# Mutating a nanobody against a Terrisporobacter protein

The target is the formylmethanofuran dehydrogenase subunit E domain-containing protein from Terrisporobacter.

Target sequence: MKSLFWEEAVRFHGHECPGLAIGVKACEAIISKMNIKPKKDEIICITENDTCPLDGIKYVFGCDYDKKNLFYKESEELAFNIFNVNNNDSLRIIYKGKNNADSKDEYIKYILNEDIDKLFDFSEVKYSL

Starting nanobody, numbered sequentially: QVQLVESGGGLAKPGGSLRLSCVATGTIDYFKSGGWYRQAPGKDRELVAEIARDGSTNYADSVKGRFTISRDDAKNAVYLQMSDLKSEDTAVYYCNILAYQVDDTSLRRENYWGQGTRVTVSS

A model of the two together, with the target as the first chain:
């Protein structure tokens, strides 16, 4: 499966990395599971991880700390809590992929081409509404 | 605690103008929308104007072209510029802010209301 956001997310982030690929792939999964229209639906993100994958979320959903629609509550998981404030839908997504690749480029390719149900677990968000 | 502080009401003559202000105290994490409602004696509260986070607006038919709603996200404020006032505009005006507030265990949808500011339009 080709990523719809990869090339533009790389331009946003400044380089290719496995973390960015995880973030982009997470956004594709979130859009599919929640039927989100990126940049049109109002999204709040409570991220559990503040590293490279977050730039995928920032690019695709337009979330950022200075826009007050991104919040950081650290955990030991690479996870994101996504809220669609237009319809009150929510989803937690957790990365579970494994880096068995011989190179960074092969790992990126694995992430971009793998089935979202093999890359991520999905659960209810950790936050009451 | 968030509280909405309303000001700018009072007495006006027909054809006159007033500007209502509504400023939230405390912290608002996600300012989703702002609005103004009004209630005349013996009537139900009705929407006057609302403004979404993207700046899009919605007005009651009775005030279109006469009233302008605006917001200031840095101040967590909502404003209503009222022009060409009519006696029918006499009411108590209530500010509303819809927000999402974040803590360690919740993302709470909060509907804040002001206490009301009286507008009287009479000759």
């Amino acid at each position: 499966m080709k990523s719809l956001f990869w090339e533009e997310a790389v331009r946003f982030h400044g380089h290719e990395c496995p973390g960015l690929a995880i973030g982009v792939k997470a956004c594709e999964a979130i859009i599919s599971k929640m039927n989100i229209k990126p940049k049109k639906d109002e999204i709040i993100c409570i991220t559990e991880n503040d590293t490279c994958p977050l730039d995928g979320i920032k690019y695709v959903f337009g979330c950022d700390y200075d826009k007050k629609n991104l919040f950081y509550k650290e955990s030991e998981e690479l996870a994101f809590n996504i809220f669609n404030v237009n319809n009150n839908d929510s989803l937690r997504i957790i990365y579970k992929g494994k880096n068995n690749a011989d190179s960074k480029d092969e790992y990126i390719k694995y992430i971009l081409n793998e089935d979202i149900d093999k890359l991520f677990d999905f659960s209810e968000v950790k936050y009451s509404l | 605690q968030v509280q909405l502080v309303e000001s700018g009401g009072g007495l006006a003559k027909p054809g006159g103008s007033l500007r209502l202000s509504c400023v939230a105290t405390g912290t608002i994490d996600y300012f989703k929308s702002g609005g103004w409602y009004r209630q005349a004696p013996g009537k139900d509260r009705e929407l006057v104007a609302e403004i979404a986070r993207d700046g899009s607006t919605n007005y009651a038919d009775s005030v279109k072209g006469r009233f302008t709603i605006s917001r200031d996200d840095a101040k967590n404020a909502v404003y209503l510029q009222m022009s060409d006032l009519k006696s029918e505009d006499t009411a108590v005006y209530y500010c509303n802010i819809l927000a999402y507030q974040v803590d360690d265990t919740s993302l709470r949808r909060e509907n804040y209301w002001g206490q009301g500011t009286r507008v009287t339009v009479s000759s």

All structures and changes in binding described here are computed, and none is confirmed by measurement.

## Round 1: R109H

Arg109, in the binder's CDR3 loop, has no stable contact with the target. With R109H, the complex is predicted to be more tightly bound, and this variant replaces the starting design as the reference.

His109 forms a main-chain hydrogen bond with target Ser128 and rests against Leu129, which may secure this end of the loop. Elsewhere in the binder, Arg53 replaces Lys32 in a salt bridge to target Glu42. Binder Val102 and Thr105 gain packing, while Asp104 loses a salt bridge and Thr105 a main-chain bond.

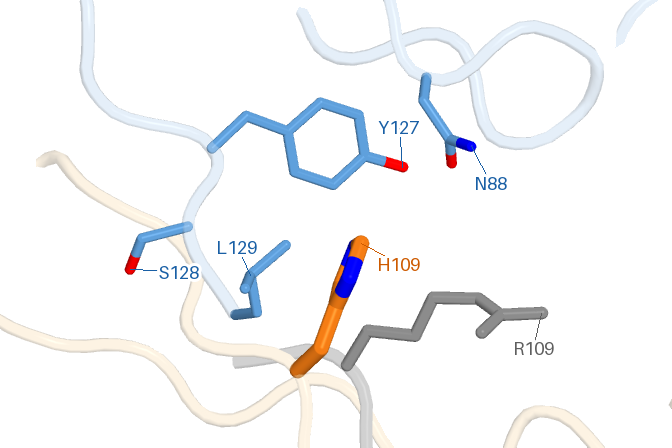
R109H with target Asn88, Tyr127, Ser128 and Leu129, showing the old side chain in gray, the new in orange and target residues in blue. Each close-up shows one of several predicted models, with close polar atoms joined by dashes; the description keeps to bonds found in a majority of the models.

## Round 2: Q101N and T105I

In CDR3, Gln101 makes no lasting target contact, while Thr105 lies against target Glu48 and Asn81. In predicted binding, Q101N with T105I makes the binder far inferior to the reference.

No reliable model of the complex emerges, so neither the shorter amide nor the loss of the hydroxyl can be singled out as the cause.

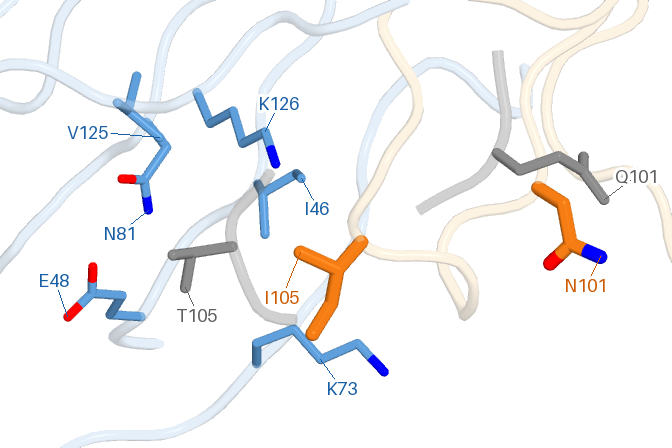
Q101N and T105I, laid onto the earlier pose, with target Ile46, Glu48, Lys73, Asn81, Val125 and Lys126.

## Round 3: L107V

CDR3 Leu107 sits among target Ile44, Ile46, Phe83 and Tyr127, and its backbone bonds to that of target Ser128. Applied to the reference, L107V is predicted to yield a much looser binder.

The variant cannot be placed with confidence. Valine is shorter and branches closer to the backbone, so it may fail to fill this hydrophobic patch.

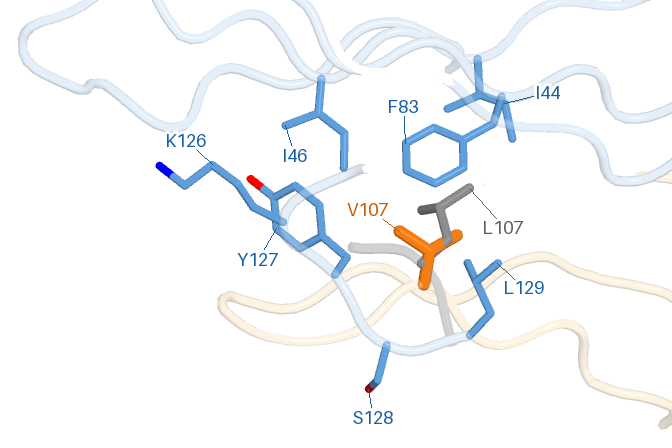
L107V with target Ile44, Ile46, Phe83, Lys126, Tyr127, Ser128 and Leu129.

## Round 4: R108L

Arg108 of CDR3 only grazes target Ser128. Relative to the reference, the R108L variant is expected to bind far worse.

Its pose is uncertain, and so slight an original contact does not explain so large a loss.

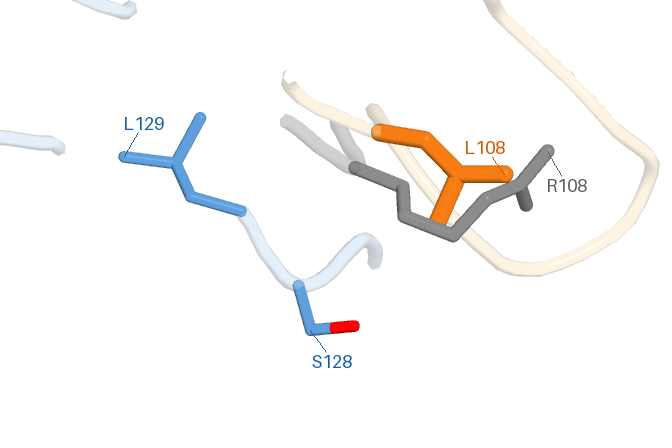
R108L with target Ser128 and Leu129.

## Round 5: T105I and S106G

In CDR3, Thr105 meets target Glu48 and Asn81, while Ser106 brushes target Ile46, Phe83, Val125 and Lys126. Together, T105I and S106G strengthen predicted binding, and both are carried into the new reference.

Ile105 keeps threonine's partners and adds target Arg92 and Val125. Gly106 remains in light contact, and binder Asp103 gains a salt bridge to target Lys126. Isoleucine offers more nonpolar surface, and glycine may let the loop settle, but neither is tested alone. The contrast with round 2 suggests that Q101N is harmful or that isoleucine needs glycine beside it.

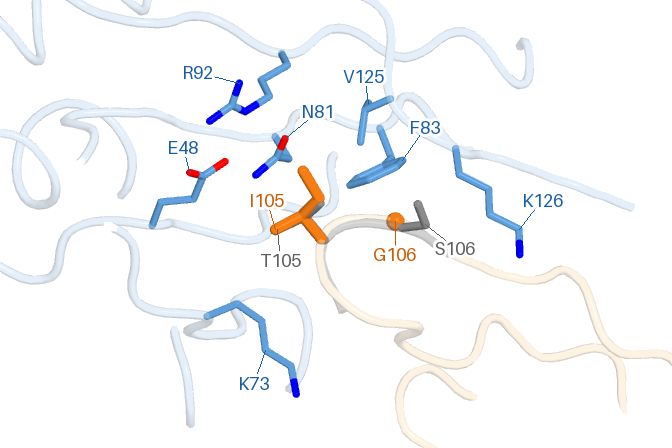
T105I and S106G with target Glu48, Lys73, Asn81, Phe83, Arg92, Val125 and Lys126.

## Round 6: L107V

Binder Leu107, now next to glycine, touches the same hydrophobic patch and makes main-chain bonds to target Lys126 and Ser128. With L107V, the modelled complex seems much more loosely bound.

Val107 retains only the contact with target Phe83. Binder Arg53 and Asp103 also lose their salt bridges, though Tyr100 gains a hydrogen bond to target Asn88. Leucine's reach probably helps hold the surrounding backbone against the target.

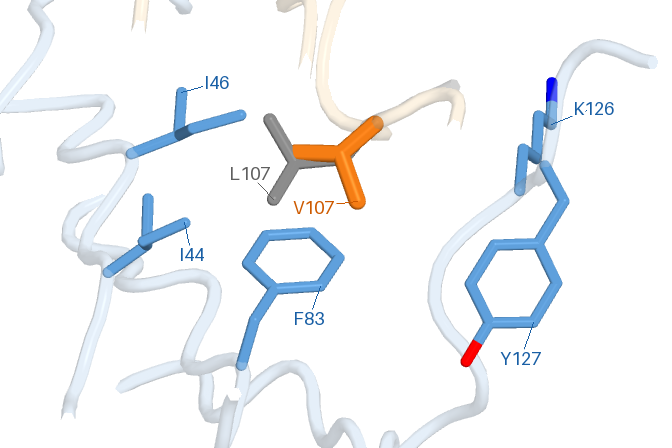
L107V with target Ile44, Ile46, Phe83, Lys126 and Tyr127.

## Round 7: D104N

CDR3 Asp104 is in marginal contact with target Ile46 and Lys73. D104N is predicted to leave the binder on par with the reference, and it is not carried forward.

Asn104 has the same faint contacts. The charge seems dispensable here, consistent with the salt bridge to target Lys73 having already disappeared in round 1.

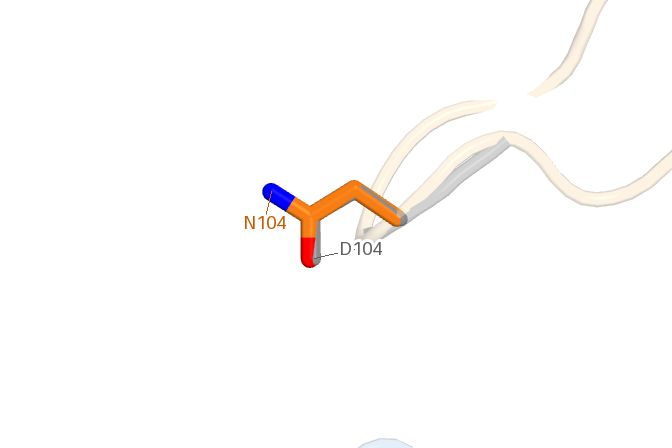
D104N, with no target residue near enough to be drawn.

## Round 8: H109R

CDR3 His109 lies along target Tyr127, Ser128 and Leu129, with a main-chain bond to Ser128. H109R, which restores the starting residue, yields a tighter binder in the prediction, and the variant becomes the reference.

Arg109 keeps that bond and the Leu129 contact, both of which it lacks in the starting design. Binder Lys32 takes back the salt bridge to target Glu42 from Arg53, binder Arg108 settles against target Ser128, and binder Asp103 loses its salt bridge. Since the opposite mutation is favored in round 1, the preference probably depends on the loop's context, now altered at positions 105 and 106.

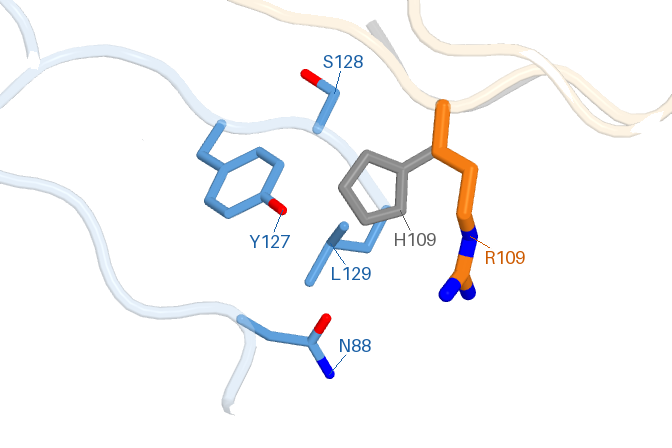
H109R with target Asn88, Tyr127, Ser128 and Leu129.

## Round 9: V102I and G106Y

In CDR3, Val102 rests on target Ile46 and Phe71, while Gly106 skims target Ile46, Phe83, Val125 and Lys126. Combining V102I and G106Y greatly weakens computed binding.

Ile102 keeps valine's partners, but Tyr106 takes over the contact with target Val125 from Ile105. The main-chain bonds from binder Leu107 to target Lys126 and from binder Arg109 to target Ser128 disappear. The bulky ring may pry the backbones apart, although V102I could share the blame.

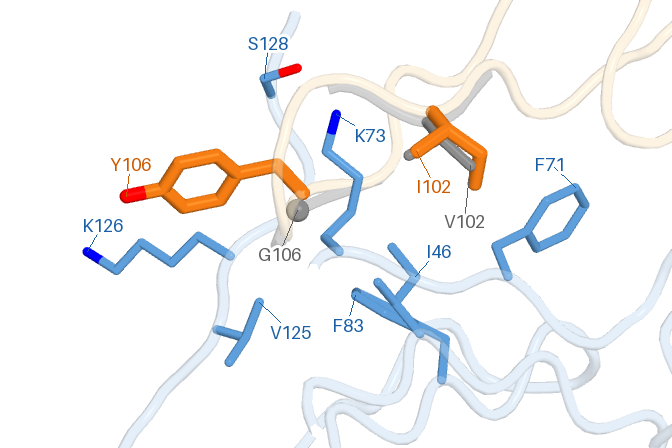
V102I and G106Y with target Ile46, Phe71, Lys73, Phe83, Val125, Lys126 and Ser128.

## Round 10: L107I

Binder Leu107 now nestles against target Ile44, Phe83 and Tyr127. Relative to the reference, the L107I variant is predicted to bind far worse.

Ile107 preserves both main-chain bonds and the aromatic contacts but loses target Ile44. As the two side chains are isomers, shape is the likely cause: isoleucine, like valine, branches next to the backbone.

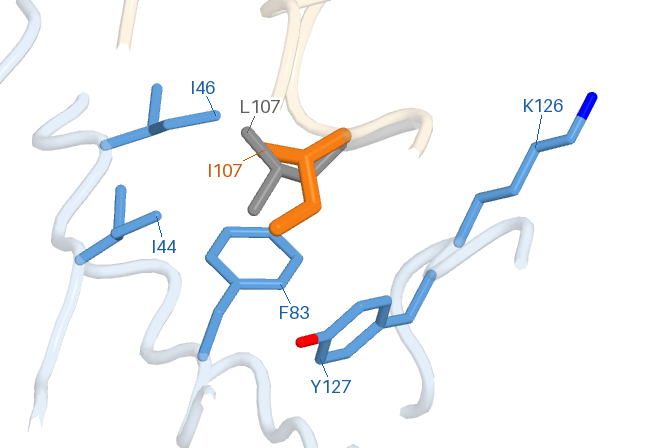
L107I with target Ile44, Ile46, Phe83, Lys126 and Tyr127.

## Round 11: R53L

Arg53, in CDR2, donates a hydrogen bond to the backbone of target Lys67. With R53L, the computed complex appears far more loosely bound.

Leu53 cannot make this bond and scarcely reaches target Glu42. This polar part of the site probably suits a long, positively charged donor better than a hydrocarbon.

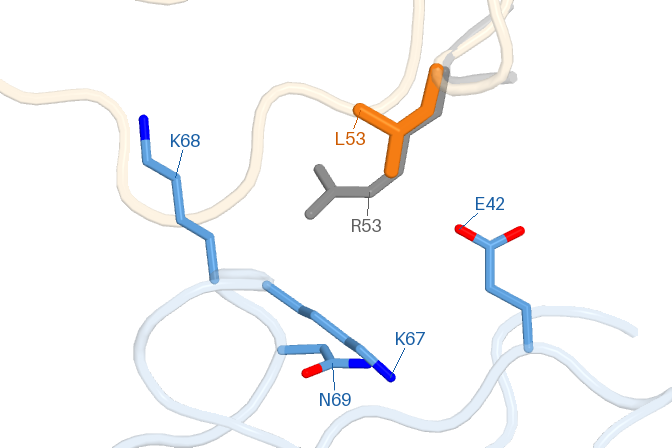
R53L with target Glu42, Lys67, Lys68 and Asn69.

## Round 12: Y100W

CDR3 Tyr100 lies against target Ile44, Val85 and Tyr127. In terms of expected binding, Y100W makes the binder greatly inferior to the reference.

Trp100 keeps these partners and adds a hydrogen bond to target Tyr127, while binder Tyr30 and Leu107 gain packing. The contacts do not account for the loss.

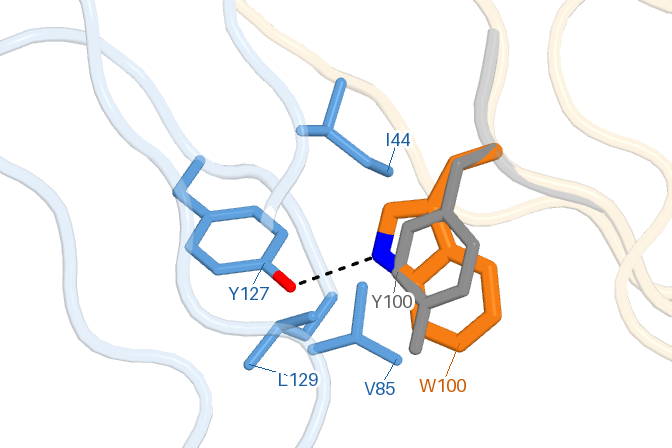
Y100W with target Ile44, Val85, Tyr127 and Leu129.

## Round 13: D29L and Y100G

CDR1 Asp29 leans on target Phe71, and CDR3 Tyr100 covers target Ile44, Val85 and Tyr127. Applied together, D29L and Y100G are predicted to yield a much looser binder.

No dependable pose is found. Removing the ring plausibly leaves nonpolar surface uncovered, but its effect cannot be separated from that of D29L.

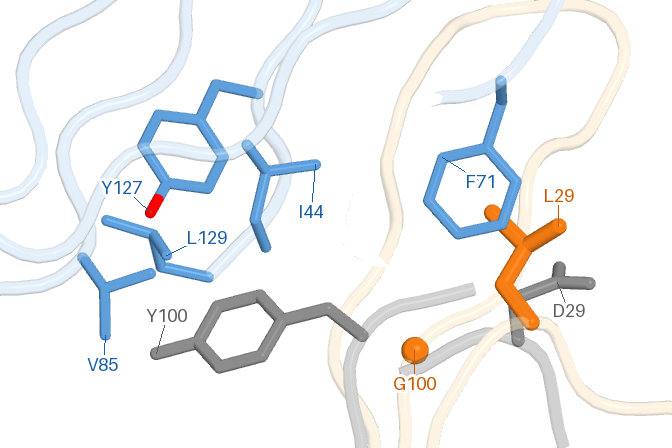
D29L and Y100G, laid onto the earlier pose, with target Ile44, Phe71, Val85, Tyr127 and Leu129.

## Round 14: L107E

The side chain of binder Leu107 contacts target Ile44, Phe83 and Tyr127. Compared with the reference, the L107E variant is expected to bind much worse.

The bound arrangement is unresolved. A carboxylate in this patch would presumably shed water without finding a compensating charge.

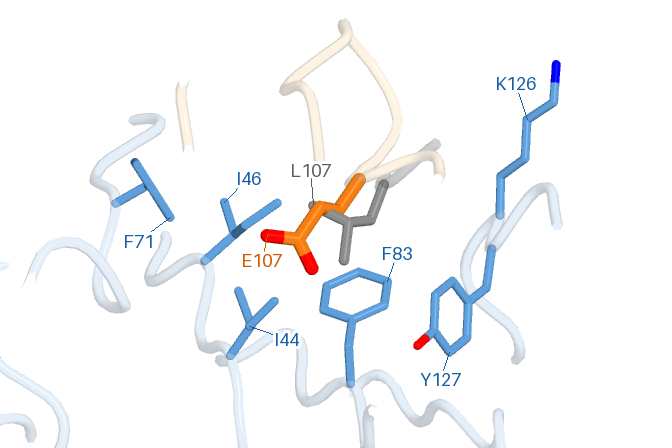
L107E, laid onto the earlier pose, with target Ile44, Ile46, Phe71, Phe83, Lys126 and Tyr127.

## Round 15: R53L and L107F

CDR2 Arg53 bonds to the backbone of target Lys67, and CDR3 Leu107 occupies the patch around target Phe83. R53L with L107F sharply weakens predicted binding.

The model offers no trustworthy placement. Because R53L alone is already costly, this round does not establish whether phenylalanine is tolerated at position 107.

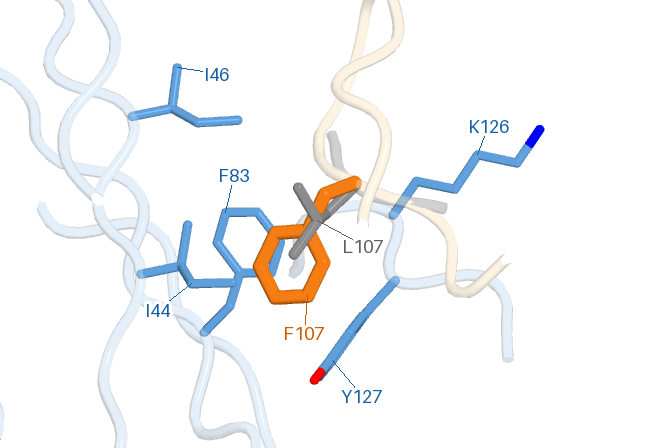
L107F, laid onto the earlier pose, with target Ile44, Ile46, Phe83, Lys126 and Tyr127.

## Round 16: I105W and R108K

In CDR3, Ile105 touches target Glu48, Asn81 and Val125, and Arg108 rests on target Ser128. With I105W and R108K, the modelled complex seems much less tightly bound.

Trp105 keeps target Glu48 and gains Lys73 but gives up Asn81 and Val125, whereas binder Lys108 preserves arginine's contact. The indole may be too large for isoleucine's niche, though a cost from R108K cannot be excluded.

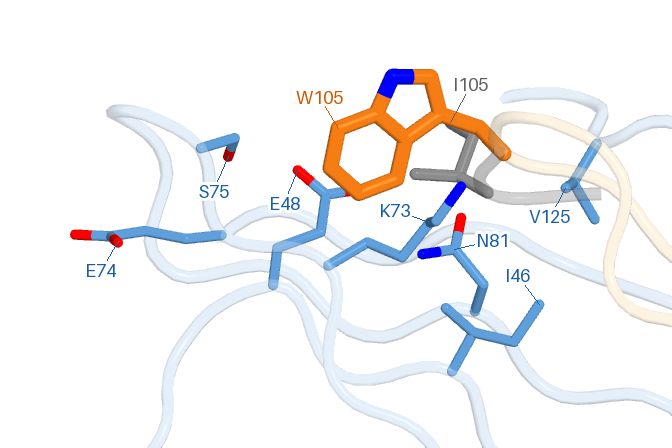
I105W with target Ile46, Glu48, Lys73, Glu74, Ser75, Asn81 and Val125.

## The resulting design: T105I and S106G

The best design is the reference from round 8. It differs from the start only by T105I and S106G, yet is predicted to bind far better, with a confidently modelled interface.

Final sequence: QVQLVESGGGLAKPGGSLRLSCVATGTIDYFKSGGWYRQAPGKDRELVAEIARDGSTNYADSVKGRFTISRDDAKNAVYLQMSDLKSEDTAVYYCNILAYQVDDIGLRRENYWGQGTRVTVSS

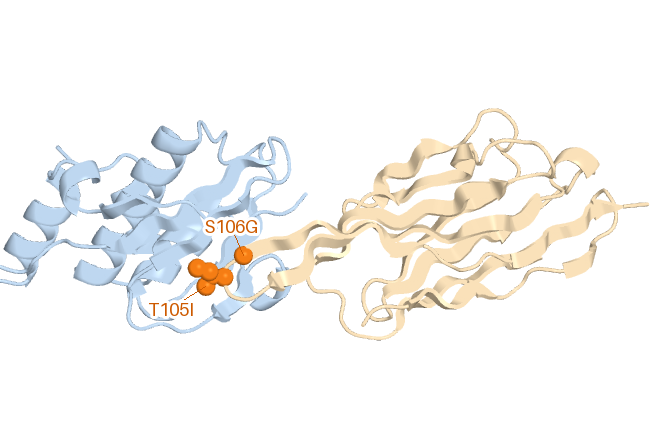
The whole final complex, with the target pale blue, the binder pale orange and the changes T105I and S106G as orange spheres.

## What the target wants from a binder

The predictions favor a CDR3 that covers the target's hydrophobic strand residues while pairing its backbone, at positions 107 and 109, with target Lys126 and Ser128. Binder Leu107 is central, fitting target Ile44, Phe83 and Tyr127. Binder Tyr100 and Val102 extend this cover, and the pair Ile105 and Gly106 supplies a medium-sized nonpolar side chain beside a flexible residue. With that pair present, arginine is preferred to histidine at 109, and position 104 accepts aspartate or asparagine.

At the polar edge, the favored binder keeps Arg53 as a donor to the backbone of target Lys67, while its Tyr30 and Lys32 engage target Glu42.

The predictions argue against valine, isoleucine or glutamate at binder position 107, leucine at 53 or 108, and tryptophan at 100. Large aromatics at 105 or 106, glycine at 100 and asparagine at 101 also look unfavorable, though that evidence comes only from paired mutations.